# Tuning a nanobody against a helix-turn-helix protein

The starting design is a 113-residue nanobody that sits across a loop and the neighboring helices of an HTH cro/C1-type domain-containing protein. All structures and binding effects here are computed, and none has been measured.

Target sequence: MELKQAFGAALKQLRSERKLSQEDFSDVSSRTYLSTLERGLKSPTIEKVDELASVLDVHPLTLLVGCYLLQDNPISLDELVSRIRTELPSEMK

Starting nanobody, numbered sequentially along the chain: EVQLVESGGGVVQPGGSLRLSCVASRIDYDLGLMAWYRQTPGNQRDWLATITRGGFTYYADSVKGRFTVSRDNAKNTVYLQMNSLRPEDTALYYCRDRIYGYWGQGTLVTVSS

Predicted structure:
Amino acid sequence: MELKQAFGAALKQLRSERKLSQEDFSDVSSRTYLSTLERGLKSPTIEKVDELASVLDVHPLTLLVGCYLLQDNPISLDELVSRIRTELPSEMK
Amino acid sequence: EVQLVESGGGVVQPGGSLRLSCVASRIDYDLGLMAWYRQTPGNQRDWLATITRGGFTYYADSVKGRFTVSRDNAKNTVYLQMNSLRPEDTALYYCRDRIYGYWGQGTLVTVSS
């Protein structure tokens, strides 16, 4: 899947797992915009990702990691976490 | 240590069908987020399909409508049903654990007249 499609799939997967409807996001997104995101037709802003993750009761990185695990790139969760640990600047850690 | 084992590959004629299976070597290892890939010589592995633990499925456009990924949790097995096979589907087929990163050794599928 392309990145926008993978984000939409991850969002729908998490929403479905939590048994939420698209209307349960009404405080942070219109139903139309949420449907557009789940179909992979738009890219959300960082702020929108944060708002969506809050409704889902997950960290926004959980939503983004789910997106990357559904992409066609074969990276695993363990490989991704290890890579992030290595790539964060030494001065930041 | 976990090893994934693919099976079900073979030689079929164009238009034929095969079902591939993927299992873990250890009985205490539950398959989670799993994906199928294929590889031809000299090329990278191409993603085909993904299945989540909950049974959601996603497909590459090149195989949509011809391939079906499924799972049987009682047997701890993931399958790839391949229909309407074409010579271009000739490849080594791999399953992959998308959480821990295990690969199988692959099972060969040859589509030729």
């Amino acid at each position: 899947m392309e990145l926008k499609q993978a984000f939409g799939a991850a969002l729908k997967q998490l929403r479905s797992e939590r048994k939420l409807s698209q209307e349960d996001f009404s405080d942070v997104s219109s139903r139309t915009y949420l449907s557009t995101l789940e179909r992979g037709l738009k890219s959300p802003t960082i702020e929108k990702v944060d708002e969506l993750a809050s409704v889902l009761d997950v960290h926004p990185l959980t939503l983004l990691v789910g997106c990357y695990l559904l992409q066609d790139n074969p990276i695993s969760l363990d490989e991704l976490v290890s890579r992030i640990r290595t790539e964060l600047p030494s001065e930041m850690k | 240590e976990v090893q994934l084992v693919e099976s079900g590959g073979g030689v079929v004629q164009p238009g034929g069908s095969l079902r591939l299976s993927c299992v873990a070597s250890r009985i205490d290892y539950d398959l989670g987020l799993m994906a199928w890939y294929r590889q031809t010589p000299g090329n990278q592995r191409d993603w085909l399909a993904t299945i989540t633990r909950g049974g959601f499925t996603y497909y590459a456009d090149s195989v949509k409508g011809r391939f079906t990924v499924s799972r049987d949790n009682a047997k701890n097995t993931v399958y790839l049903q391949m229909n309407s096979l074409r010579p271009e589907d000739t490849a080594l087929y791999y399953c992959r654990d998308r959480i821990y990163g295990y690969w199988g050794q692959g099972t060969l599928v040859t589509v030729s007249s």

The binder's CDR3 runs along the target's loop, Q71 to S76, and into the helix that follows. Binder R98 hydrogen bonds to the loop's backbone, I99 meets the backbone of target L77 and D78, and R96 forms a salt bridge with target E79. Framework residues Y37, W47 and W103 lie around target D72 and P74. From CDR1, L33 rests on target L69, while CDR2's T52, F56 and Y58 cover target M1, A9, Q13 and L70.

Each round mutates the running best, initially this design, and only improvements carry forward.

## CDR3 along the target's loop

Round 1 combines R98M and G101Y. Where both are made, predicted affinity falls sharply, and no reliable pose emerges. Methionine cannot replace R98's side-chain hydrogen bonds to the target's loop, and tyrosine adds bulk where G101 only grazed target S76 and E79. Either could be responsible.

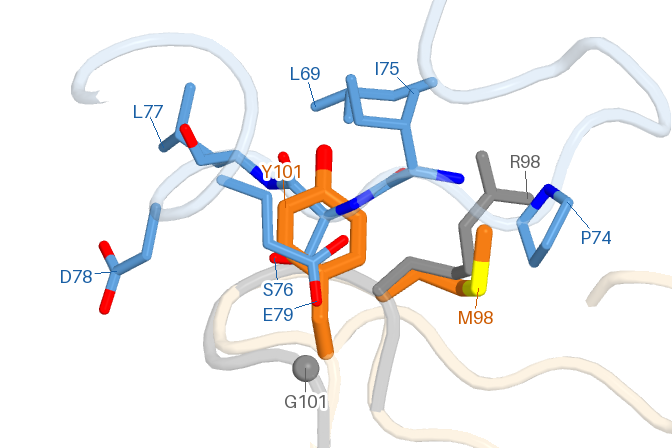
R98M and G101Y laid onto the earlier pose near target L69 and P74 to E79, with old side chains gray, new ones orange and target residues blue. Here and below, any dashes link polar atoms that lie close in one sampled model; the description keeps to bonds found in a majority of the models.

Round 2 pairs R53F with R98K. With these mutations, the binder is predicted to grip the target better, and the variant becomes the running best. K98 gives up arginine's hydrogen bonds to target L69 and Q71, but keeps those to N73, I75 and L77 and still packs against L69 and P74. Binder T52 gains a hydrogen bond to target Q13. Position 53 makes no steady contact before or after. Lysine may fit the loop more comfortably, but neither mutation can claim the gain alone.

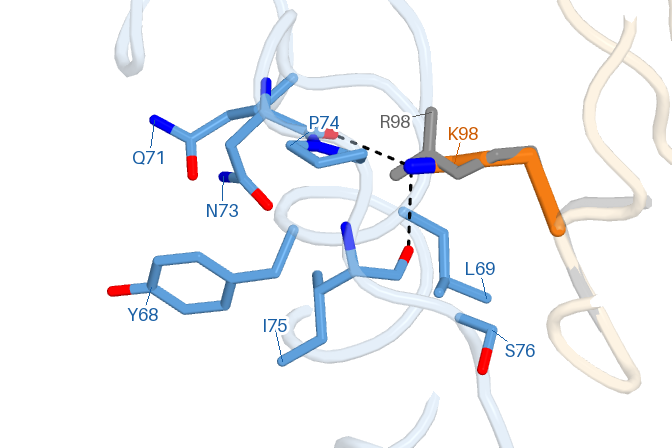
R98K beside target L69, Q71, N73, P74 and I75.

Round 3 tries K98I and I99L. In this variant, the modelled hold on the target is much weaker, with no dependable pose. Isoleucine lacks the amine that K98 offers the target's backbone oxygens, while leucine changes the shape presented to target L77. The two effects cannot be separated here.

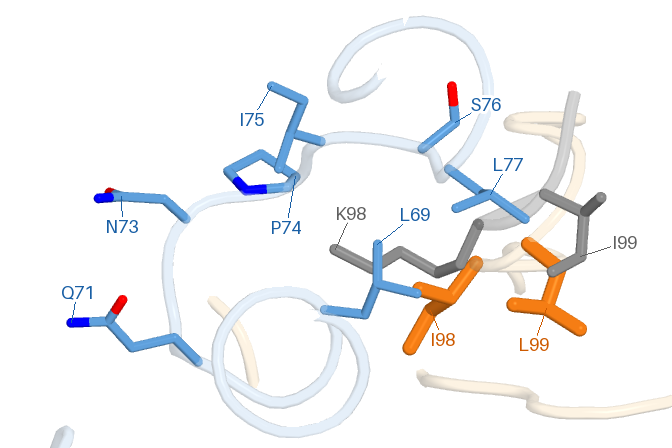
K98I and I99L near target L69, N73, P74, I75 and L77.

Round 4 sets I99M and Y100S against the running best, and predicted binding favors the running best by a wide margin. M99 keeps isoleucine's contacts with target L77 and D78, and S100, like the tyrosine, only brushes target S76 and D78. Elsewhere, binder Y37 loses its hydrogen bond to target D72 and K98 comes off target L69. The local contacts do not explain so large a drop.

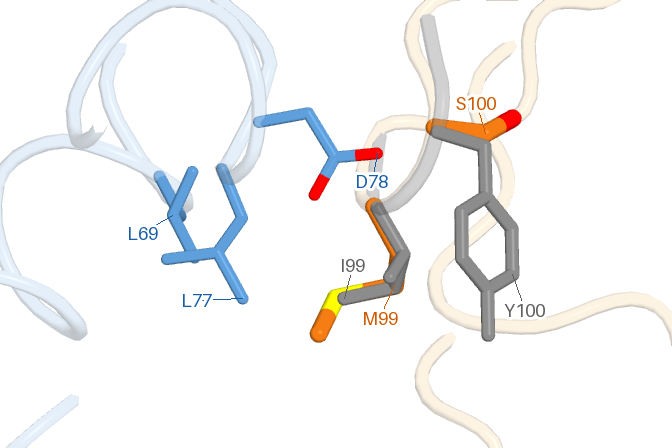
I99M and Y100S with target L69, L77 and D78.

Round 5 is R96S. Where this mutation is made, computed affinity drops. Arginine paired with target E79, packed on P74 and hydrogen bonded to its backbone; short, neutral serine makes no lasting contact. Binder Y37 and T52 also lose hydrogen bonds, and K98 leaves target L69, suggesting that R96 helps seat its neighbors.

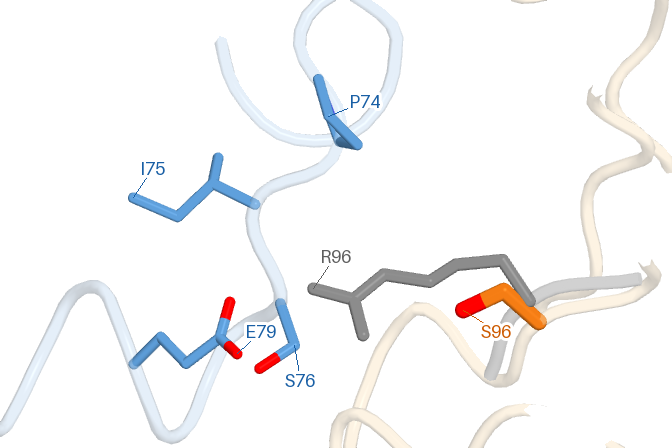
R96S near target P74, I75, S76 and E79.

## CDR2 on the helices, CDR3 at the loop

Round 6 brings T52G and Y58F. With this pair, the binder is expected to grip far worse. Glycine gives up threonine's packing and hydrogen bond with target Q13, while F58 covers target M1, A9 and L70 as tyrosine did. Binder Y37's bond to target D72 also goes. The contacts point toward position 52, though the missing tyrosine hydroxyl may matter too.

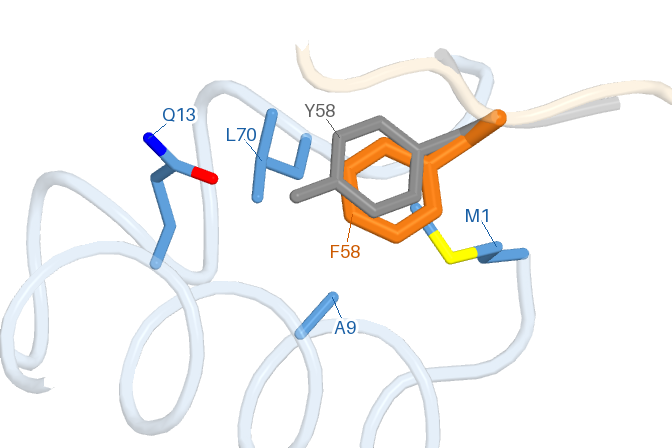
Y58F against target M1, A9, Q13 and L70.

Round 7 tests K98Y. In this variant, the predicted hold is far weaker, and the binder has no convincing placement. Lysine lay against target L69 and P74 and bonded to the backbone of N73 and I75. A rigid, neutral ring probably cannot reach those oxygens in the same way.

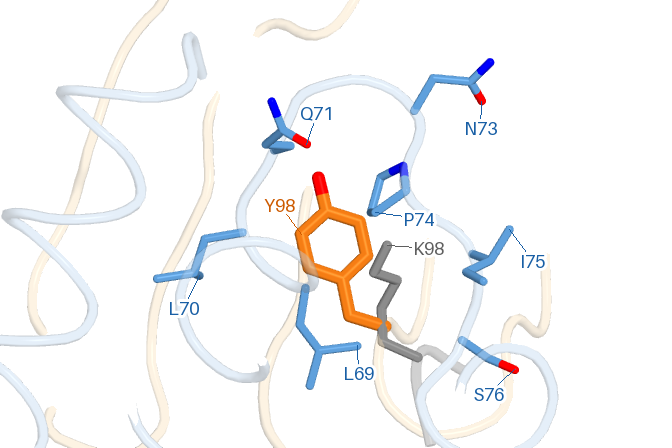
K98Y beside target L69, N73, P74 and I75.

Round 8 compares K98F and G101M with the running best, and the predicted advantage goes heavily to the running best. No trustworthy pose is found. Phenylalanine has no side-chain donor for the target's loop, and methionine adds bulk near target S76 and E79, so there are again two suspects.

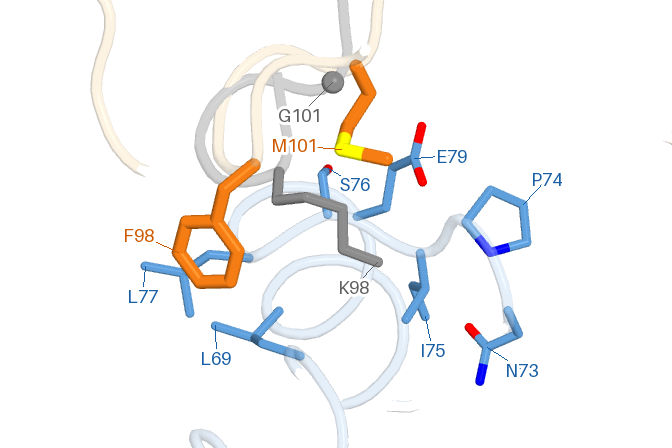
K98F and G101M laid onto the earlier pose near target L69, N73 to L77, and E79.

Round 9 is T52R. Where it is made, predicted affinity plunges and the pose becomes uncertain. Threonine sat against target Q13 and hydrogen bonded to it. Arginine can donate hydrogen bonds too, but is probably too long for this spot. Taken with round 6, this hints that a small polar side chain suits the position.

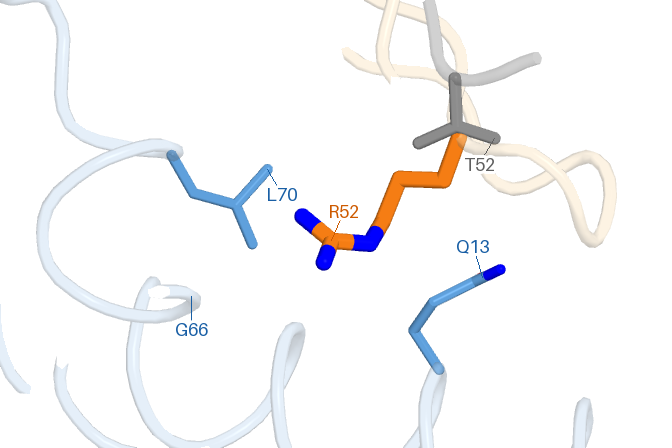
T52R near target Q13, G66 and L70.

Round 10 tries Y58K. With it, the modelled grip is much worse, and no pose is convincing. Tyrosine spread its ring over target M1, A9 and L70, a nonpolar patch. Lysine offers a narrow chain and a charge, likely a poor match for that surface.

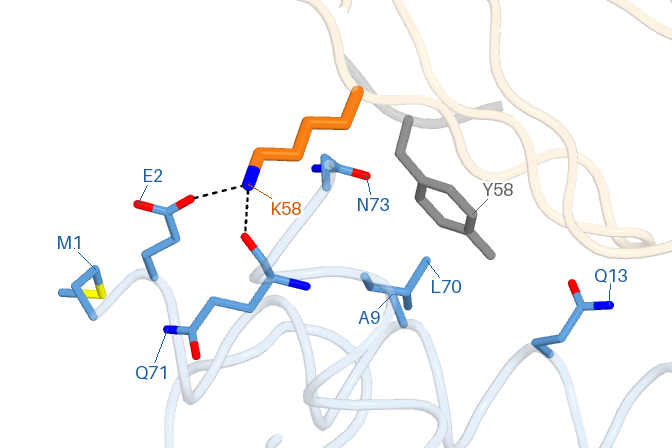
Y58K near target M1, A9, Q13 and L70.

## Around target L69, L77 and D78

Round 11 makes L33V in CDR1. In this variant, the computed hold is much weaker, with no reliable pose. Leucine packed on target L69. Valine is also hydrophobic, but it is shorter and branches closer to the backbone, so it may fall short of that partner.

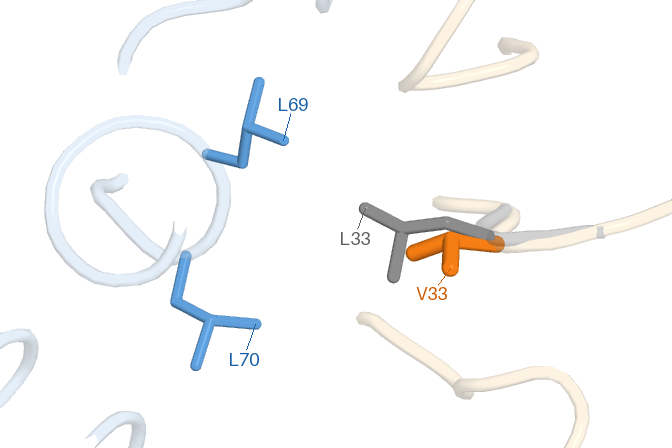
L33V laid onto the earlier pose beside target L69 and L70.

Round 12 puts K98I and I99F up against the running best, which keeps a large lead in predicted binding. This time the binder shifts. I98 packs on target L69 and L70 without lysine's hydrogen bonds, and F99 leaves target L77 and D78 for A10, Q13, L14 and G66. Binder L33 moves from target L69 to Q13, and Y37 and T52 lose their hydrogen bonds. Fresh contacts, including binder Q44 on target N73 and a W47 hydrogen bond with target D72, apparently cannot make up for the old ones.

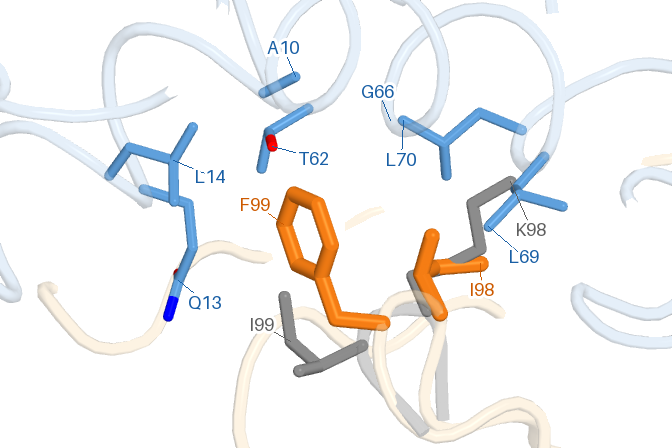
K98I and I99F, with the old binder laid onto the new pose, near target A10, Q13, L14, G66, L69 and L70.

Round 13 is G101L alone. Where it is made, expected affinity falls steeply and no dependable pose remains. Glycine hardly touched target S76 and E79, so lost contacts explain little. A side chain here may crowd the target or disturb a CDR3 bend that needs glycine's flexibility, which would also fit rounds 1 and 8.

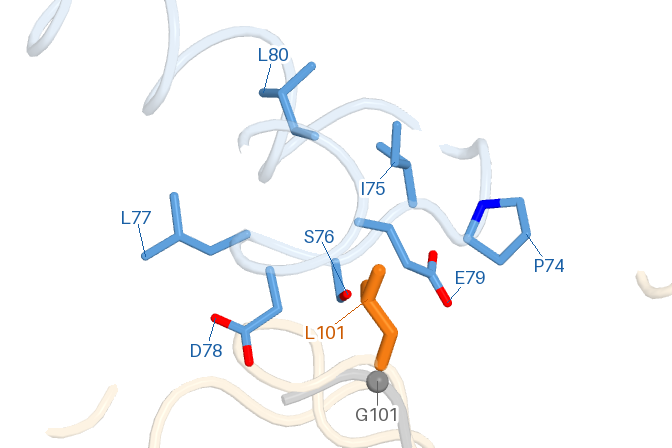
G101L laid onto the earlier pose near target P74 to L80.

Round 14 combines F56Y and I99Y. With both, the binder is predicted to grip far worse and cannot be placed with confidence. F56 packed on target Q13 and S16, and I99 on target L77. The first mutation adds only a hydroxyl and the second a whole ring, which makes position 99 the likelier cause, though the pairing leaves that open.

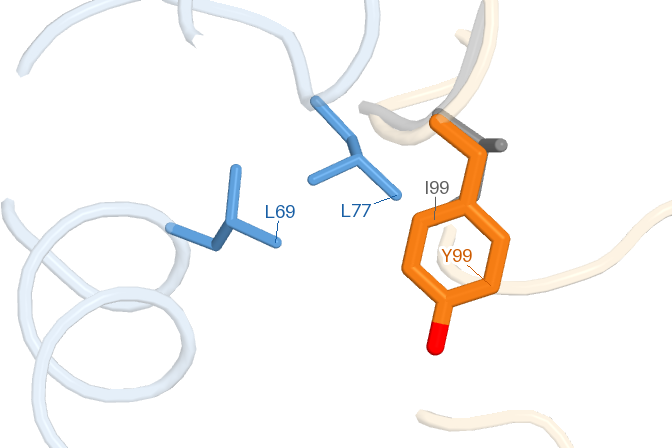
I99Y beside target L69 and L77.

Round 15 tries Y100R. In this variant, the predicted hold is stronger, and it takes over as the running best. Tyrosine only skimmed target S76 and D78, whereas arginine forms a salt bridge with D78. A long, positive side chain appears to make use of an acidic group that tyrosine, and serine in round 4, left largely alone.

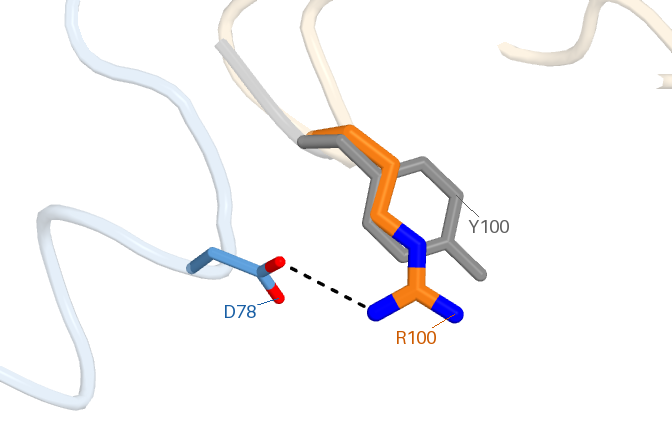
Y100R with target D78.

Round 16 weighs I99F against the new running best, and computed binding strongly favors the running best. The variant has no credible pose. Isoleucine packed on target L77 while its backbone bonded to L77 and D78. Leucine, methionine and tyrosine also fared badly here, albeit alongside other mutations, suggesting that isoleucine's compact, branched shape matters more than hydrophobicity alone.

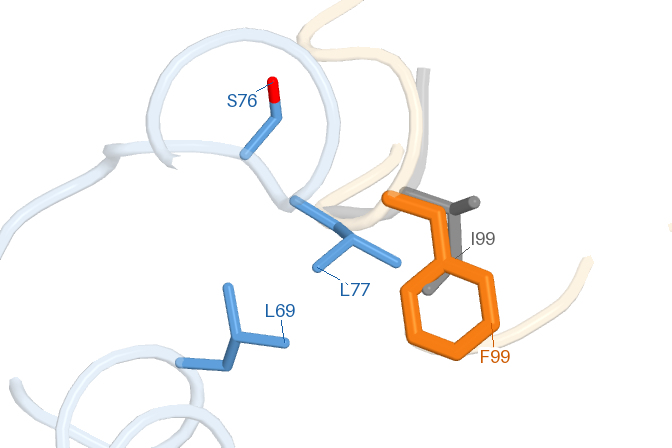
I99F laid onto the earlier pose near target L69, S76 and L77.

## The helix contacts and the loop's backbone

Round 17 pairs L33I with F56L. Where both are made, modelled affinity declines. I33 only grazes target L69 and L70, where leucine packed on L69. L56 keeps target Q13 but loses phenylalanine's contact with S16. Both mutations thin the packing, and either may contribute.

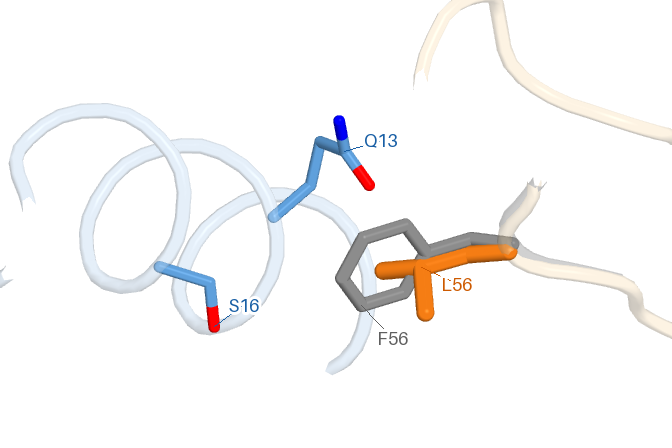
F56L beside target Q13 and S16.

Round 18 is K98Q. With it, the predicted grip is far worse. Glutamine keeps hydrogen bonds to the backbone of target P74 and L77, but loses those to N73 and I75, along with the packing on L69 and P74. Binder Y37 lets go of target D72 and N73, and R100 loses its salt bridge. Polarity alone seems insufficient: position 98 probably needs length and positive charge.

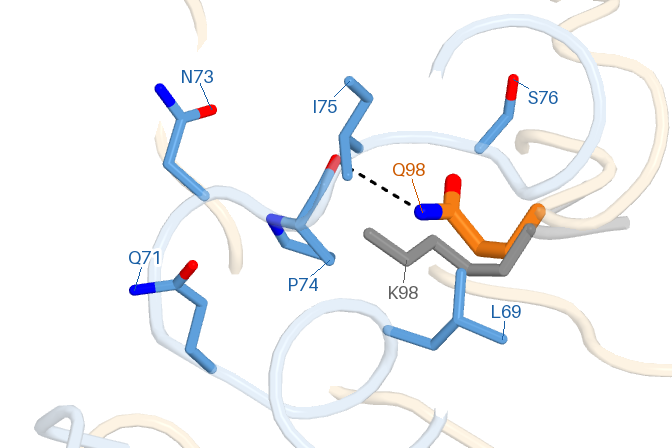
Q98 in place of K98 near target L69, N73, P74 and I75.

Round 19 tests R96V. In this variant, the computed hold is weaker. Valine makes no steady contact, forfeiting the salt bridge to target E79 and the hydrogen bond to P74. Binder K98 also loses its packing on target L69 and its bond to P74. As with serine, a short, neutral side chain seems unable to reach arginine's partners.

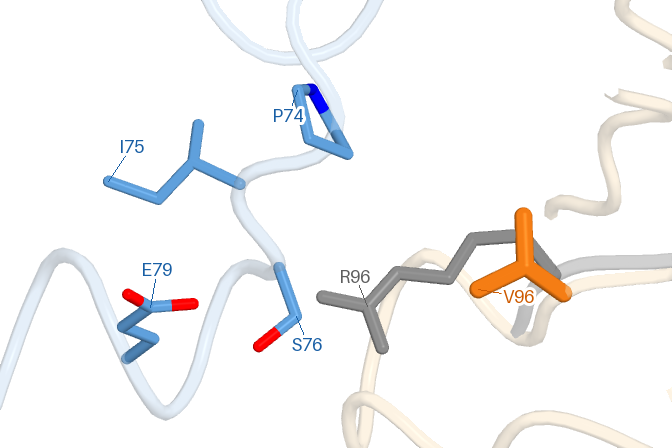
R96V near target P74, I75, S76 and E79.

## The overall best design

The best design comes from round 15 and carries R53F, R98K and Y100R. It is predicted to bind far better than the start, with a confidently modelled interface.

Final sequence: EVQLVESGGGVVQPGGSLRLSCVASRIDYDLGLMAWYRQTPGNQRDWLATITFGGFTYYADSVKGRFTVSRDNAKNTVYLQMNSLRPEDTALYYCRDKIRGYWGQGTLVTVSS

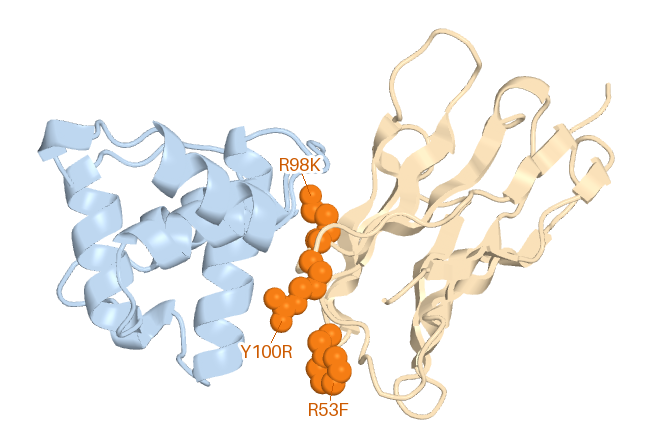
The whole final complex, with the target pale blue, the binder pale orange and the side chains that differ from the start as orange spheres.

## What this target wants from a binder

The predictions favor long, positive side chains along CDR3, each with a specific partner. Lysine at 98 engages the target's backbone from N73 to I75, while arginines at 96 and 100 pair with target E79 and D78. Isoleucine at 99 packs on target L77, and position 101 does best as glycine.

Across the helices, the favored binder has leucine at 33 for target L69, threonine at 52 for Q13, phenylalanine at 56 for Q13 and S16, and tyrosine at 58 for M1, A9 and L70. Framework Y37, W47 and W103 support the target's loop, but were never varied. F53 has no steady contact, and its own contribution is unknown.

The predictions argue against neutral residues at 96 or 98, rings at 99, bulk at 101, long charged side chains at 52 or 58, and a shorter side chain at 33. Positive charge is favored where an acid or exposed backbone oxygens can receive it, and elsewhere this target seems to ask for a close match in shape.